The target is a DJ-1/PfpI domain-containing protein from the CS clade, possibly just one domain of it. Its binding site combines a strand, neighboring loops and a largely hydrophobic helical surface.

Target sequence: MQAQRDGGRLSAAICATPAVFLQAKGLLDGKKATAHPAFADKLVDQSAVAQRVVVDGRLTTSRGPGTAFEFALELVKQLYSEDKAREVAGPMVLPDGFKV

Starting minibinder, 89 residues: SSDDNELILFFSDGSPVELSKDNASDKFSDKAKETGKDINTDTFQKFMADDDDDDDDDDDDDDDDEFLRKMAKITDLIVPLIILKAAES

Structure prediction before any mutation:
């Protein structure tokens, strides 16, 4: 409902923060999100909590340290480009099949 | 693709940081220094050892909470560093 102004900012949070801060501020109302398993049950919408990185509109959330590289590279895609994300990922020694 | 977006990244302490292509380096550098200080808090390890007596057996829970806090602060460093690397490319 607060999406009247287009071209707003991207928002992102990972680990406990989507549940402890974004849910509390109502920023997740009506959007899919995830959080660290220890806090994910606090999210109102439970349909996406098992996903490692959730993008819904301009909001990106993720679960924790094990998903941090996926989360950060997704943000690089959104801020810059897929090509930039692949360039940054090159020296990171990511496993085969890692989705960039 | 050529449009510059701004990002609000919420750190583990709830602090919002607005980032753009042009300002990412300065804002992340300041926040990363603060986060690094918090991670290097020696007293947490000593405090957890004091709670590690046998009849409570709560070391597992306390270690898990401390571990999550440390990992969240490490994630606070990793994510901005990756974004900063993109900004410098």
């Amino acid at each position: 409902m607060q999406a009247q102004r287009d071209g707003g900012r991207l928002s992102a949070a990972i680990c406990a923060t989507p549940a402890v801060f974004l849910q509390a501020k109502g920023l997740l109302d009506g959007k899919k999100a995830t959080a660290h398993p220890a806090f994910a049950d606090k999210l109102v919408d439970q349909s996406a909590v098992a996903q490692r990185v959730v993008v819904d509109g301009r909001l990106t959330t993720s679960r924790g340290p094990g998903t941090a590289f996926e989360f950060a590279l997704e943000l690089v895609k959104q801020l810059y480009s897929e090509d930039k994300a692949r360039e940054v990922a090159g020296p990171m020694v990511l496993p085969d099949g890692f989705k960039v | 693709s050529s449009d510059d977006n701004e990002l609000i990244l919420f750190f583990s302490d709830g602090s919002p940081v607005e980032l753009s292509k042009d300002n990412a380096s300065d804002k992340f550098s300041d926040k990363a220094k603060e986060t690094g200080k918090d991670i290097n808090t020696d007293t947490f390890q000593k405090f957890m050892a004091d709670d590690d007596d046998d009849d409570d057996d709560d070391d597992d829970d306390d270690d898990d909470d401390e571990f999550l806090r440390k990992m969240a602060k490490i994630t606070d460093l990793i994510v901005p560093l990756i974004i900063l690397k993109a900004a410098e490319s």

The binder's first strand pairs with the target's through backbone hydrogen bonds to target Leu10 and Ala12. Its second helix lies along target residues including Phe69, Ala72 and Val76. All structures and binding effects here, however plausible, are computed rather than measured. Each trial mutates the baseline, meaning the best design so far.

## Trial 1: Positions 5 and 85

The short version for Asn5Asp + Lys85Asn: essentially no change in predicted binding. Binder residue 5 loses its contact with target Leu10 and its hydrogen bond to the target's Gln78 backbone, while the shorter residue 85 only grazes target Val88. These contacts appear dispensable, although new ones elsewhere may compensate. The starting design remains the baseline.

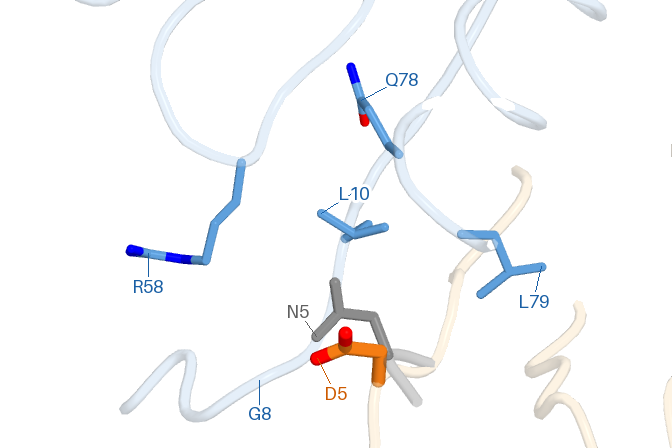
Asn5Asp near target Leu10, Gln78 and Leu79, with the old side chain gray, the new one orange and target residues blue. These views use one predicted model apiece and draw its polar contacts as dashes; the text counts only contacts that most of the models share.

## Trial 2: Positions 6 and 85

What Glu6Arg + Lys85Phe does, basically, is leave predicted binding as it was. The charge reversal removes a salt bridge to target Arg9, and the backbone bond to target Leu10 also goes. Binder Phe85 meets target Val88, as lysine did. The salt bridge seems inessential, and the baseline stands.

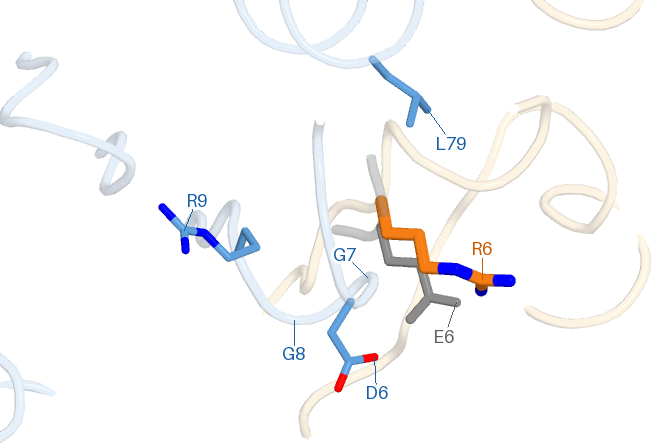
Glu6Arg beside target Gly7, Gly8, Arg9 and Leu79.

## Trial 3: Positions 13, 75 and 86

In terms of predicted binding, Asp13Trp + Thr75Ala + Ala86Trp is a large step backward from the baseline. Previously, binder Thr75 touched target Ile14, and binder Ala86 nestled among target Val76, Tyr80 and Lys84. Tryptophan may overcrowd that niche, but the variant cannot be placed reliably, so its contacts are unknown.

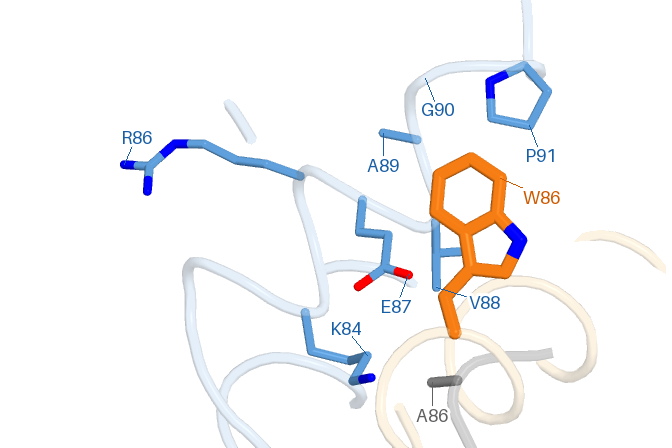
Ala86Trp, overlaid on the earlier design's pose, near target Lys84, Glu87 and Val88.

## Trial 4: Positions 5 and 28

The short version for Asn5Glu + Phe28Leu: binding is expected to improve. Binder Glu5 stays against target Leu10 and trades the hydrogen bond to target Gln78 for a salt bridge with target Arg58, which the shorter aspartate did not form. Binder residue 28 has no steady target contact either way, but could matter through the fold. Both mutations enter the baseline.

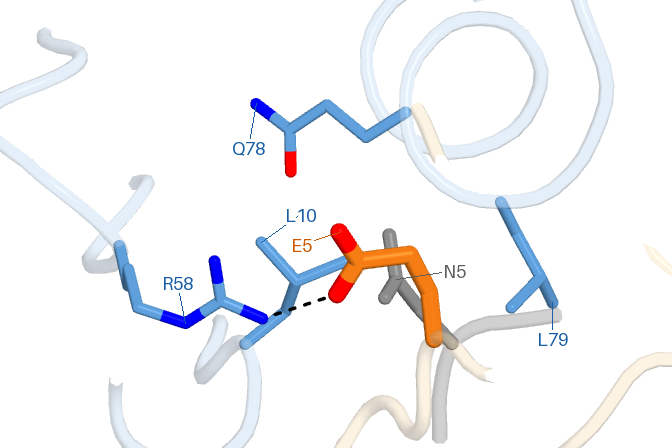
Asn5Glu with target Leu10, Arg58, Gln78 and Leu79.

## Trial 5: Positions 5, 12 and 78

What Glu5Thr + Ser12Ala + Ile78Met does is boost predicted binding. Binder Thr5 rests against target Arg9, giving up the new salt bridge. Binder Ala12 gains a backbone hydrogen bond to target Thr17, and the flexible Met78 keeps the binder's contact with target Phe69. Better local fit may outweigh the lost charge pairing, though no mutation can be credited alone. All three are carried forward.

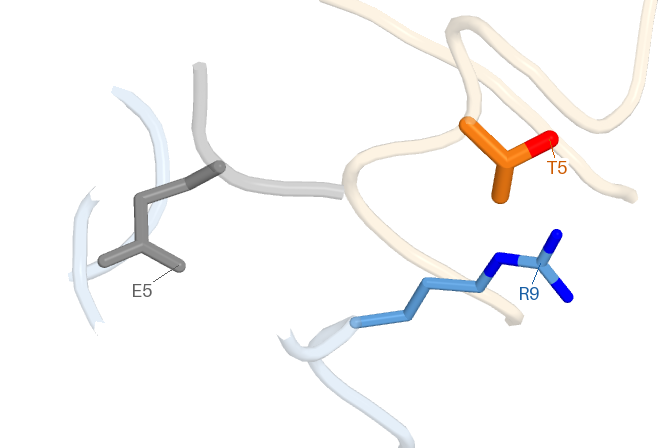
Glu5Thr beside target Arg9, with the old binder laid onto the new pose.

## Trial 6: Positions 29 and 82

For predicted binding, Ser29Ala + Ile82Thr is neither a gain nor a loss. Binder residue 29 stays off the interface. The binder's smaller residue 82 keeps target Ala72 and picks up Leu73, but leaves Phe69 and Met92. New contacts, including binder Met78 against target Ala68, may compensate. Neither mutation is kept.

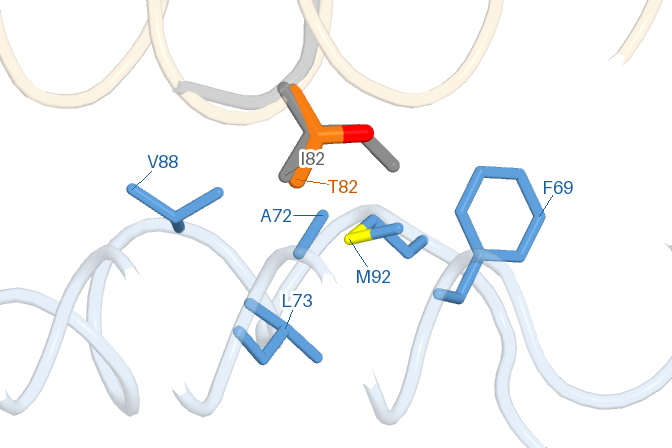
Ile82Thr among target Phe69, Ala72, Leu73 and Met92.

## Trial 7: Positions 6, 8 and 87

The short version for Glu6Met + Ile8Gln + Ala87Leu: computed binding is much worse. The strand's backbone bonds survive, but contact with target Arg9 passes from binder residue 8 to 6. Binder Leu87 reaches target Tyr80, while its helix loses contacts with target His36, Phe69 and Ala72. Glutamine favors strands less than isoleucine does, which may contribute.

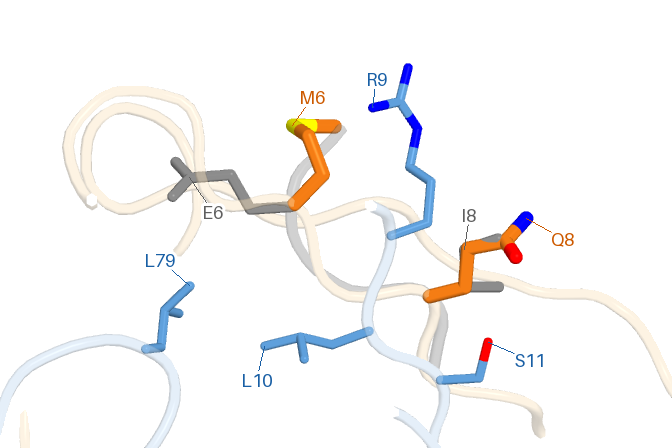
Ile8Gln and Glu6Met alongside target Arg9, Leu10 and Ser11.

## Trial 8: Positions 41 and 45

What Thr41Pro + Gln45Arg does, basically, is sharply reduce predicted binding. Neither position steadily touches the target before or after, so direct contacts do not explain this. Both lie in the binder's first helix, which proline, lacking a backbone amide hydrogen, may disrupt.

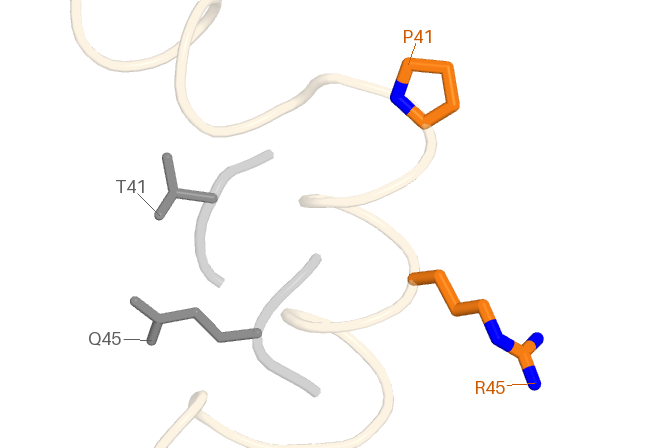
Thr41Pro and Gln45Arg, with the old binder laid onto the new pose and no target residue close enough to draw.

## Trial 9: Positions 14 and 83

In modelled binding, Gly14Asn + Ile83Ser falls far behind the baseline. Binder Asn14 makes fuller contact with target Phe21, but binder residue 83 loses its hold on target Leu75 and merely brushes Ala72 and Val76. A small, polar serine probably leaves this hydrophobic patch poorly filled.

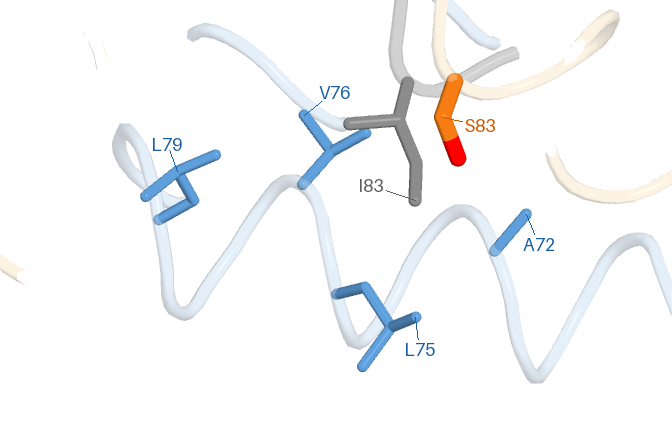
Ile83Ser facing target Ala72, Leu75, Val76 and Leu79.

## Trial 10: Positions 12 and 86

The short version for Ala12Leu + Ala86Thr: predicted binding is far weaker. Binder Leu12 retains the backbone bond to target Thr17. Binder Thr86 keeps target Val76 but exchanges Tyr80 and Lys84 for Val88. Its branched side chain may fit poorly where alanine sat, though the added bulk at binder position 12 could also hurt.

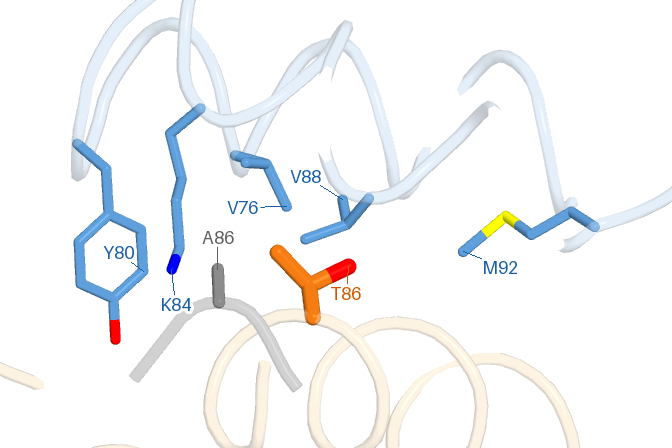
Ala86Thr among target Val76, Tyr80, Lys84 and Val88.

## Trial 11: Positions 9 and 21

What Leu9Ile + Lys21Gln does is leave expected binding about where it was. Binder residue 9 shifts from target Ala12 and Phe71 to Leu75, still a hydrophobic partner. Binder Gln21 stays against target Leu79 and Tyr80, adding a hydrogen bond to the former's backbone. The baseline is unchanged.

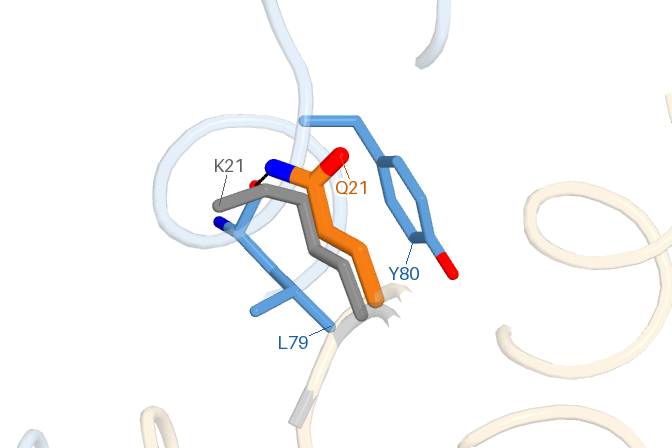
Lys21Gln next to target Leu79 and Tyr80.

## Trial 12: Positions 6 and 9

In terms of predicted binding, Glu6Asp + Leu9Tyr is a major setback. Binder Asp6 keeps its backbone bond but no longer reaches target Leu79. Binder Tyr9 retains target Phe71 and loses target Ala12. Isoleucine lost that contact too without evident cost, so tyrosine's bulk or hydroxyl is a likelier problem.

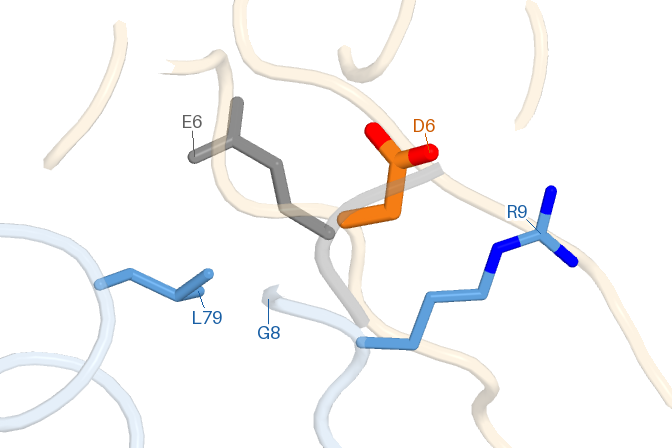
Glu6Asp near target Gly8, Arg9 and Leu79.

## Trial 13: Positions 11, 21 and 24

The short version for Phe11Tyr + Lys21Arg + Ala24Gly: binding is expected to be much poorer. Binder residue 11 still skims target Thr17, while binder Arg21 keeps target Tyr80 but loses Leu79. Glycine gives up a faint contact with target Tyr80 and may loosen the binder's first helix.

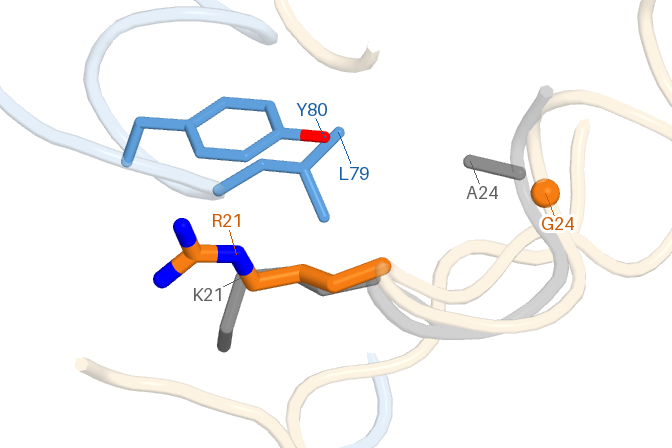
Lys21Arg and Ala24Gly beside target Leu79 and Tyr80.

## Trial 14: Positions 68, 79 and 82

What Leu68Trp + Val79Ala + Ile82Thr does, basically, is greatly reduce computed binding. Binder residue 68 still meets target His36, and binder residue 79 still meets target Phe71 and Ala72. Binder Thr82 loses target Phe69, but that was tolerated in trial 6. The contacts explain little, so suspicion falls on alanine's reduced volume or tryptophan's bulk.

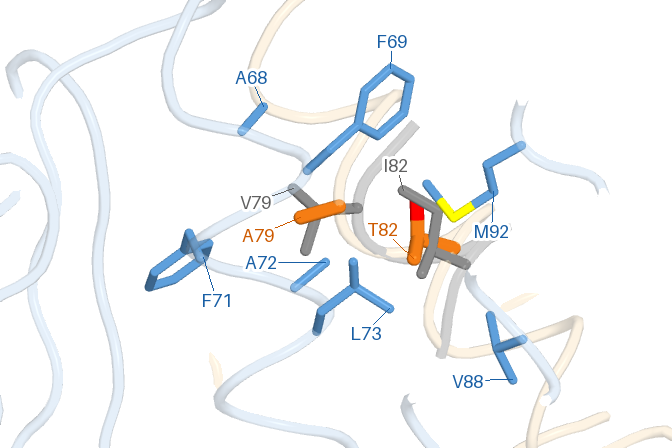
Ile82Thr and Val79Ala facing target Phe69, Phe71, Ala72 and Met92.

## Trial 15: Positions 82 and 87

For predicted binding, Ile82Met + Ala87Lys is a long step back from the baseline. Binder Met82 trades target Phe69 for Leu73, and binder residue 87 remains only lightly against target Tyr80. Threonine made the same trade in trial 6, so methionine's length or lysine's charge may be responsible instead.

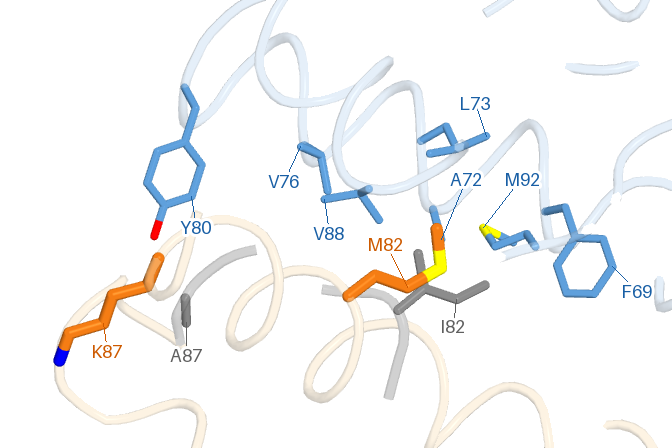
Ile82Met and Ala87Lys with target Phe69, Leu73, Tyr80 and Met92.

## Trial 16: Positions 9, 72 and 86

The short version for Leu9Tyr + Ala72Leu + Ala86Gly: modelled binding is far worse. Binder Leu72 settles against target Cys15, but binder Tyr9 again loses target Ala12. Binder Gly86 scarcely reaches target Val76, Tyr80 and Lys84. Removing alanine's methyl group plausibly costs both packing and helix stability.

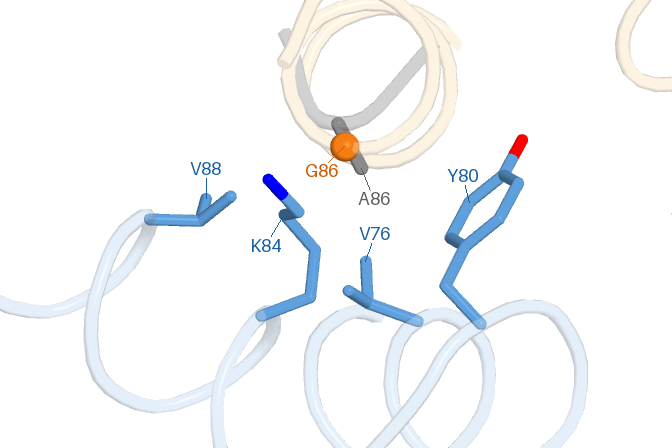
Ala86Gly among target Val76, Tyr80, Lys84 and Val88.

## The resulting design

The best design comes from trial 5 and carries Asn5Thr + Ser12Ala + Phe28Leu + Ile78Met. It is predicted to bind far better than the start, with a confidently modelled interface.

Final sequence: SSDDTELILFFADGSPVELSKDNASDKLSDKAKETGKDINTDTFQKFMADDDDDDDDDDDDDDDDEFLRKMAKITDLMVPLIILKAAES

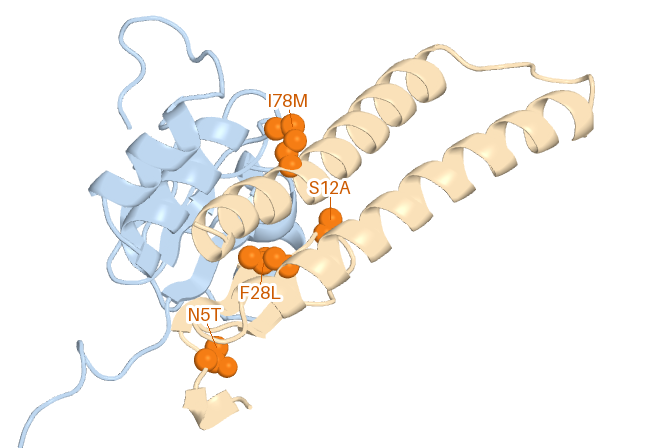
The final complex, with the target pale blue, the binder pale orange and side chains that differ from the start as orange spheres.

The predictions favor a binder whose residues 6, 8 and 10 pair through their backbones with target Leu10 and Ala12. Around that strand, they support an aliphatic leucine or isoleucine at binder position 9, threonine at 5 and alanine at 12. Lysine or glutamine at binder position 21 covers target Leu79 and Tyr80. The salt bridges appear optional.

On the binder's second helix, the predictions favor hydrophobic side chains of matched size: Met78 against target Phe69, Val79 and Ile82 around target Ala72, and Ile83 against target Leu75. Binder Ala86 suits the niche by target Val76 and Tyr80, while binder position 85 appears tolerant and position 82 can accept threonine.

They argue against giving the binder tyrosine at 9, anything larger or smaller than alanine at 86, smaller residues at 79 or 83, or proline or glycine within its helices. Each of these was tried alongside other mutations, so they are best treated as risks to avoid, with their individual effects still uncertain.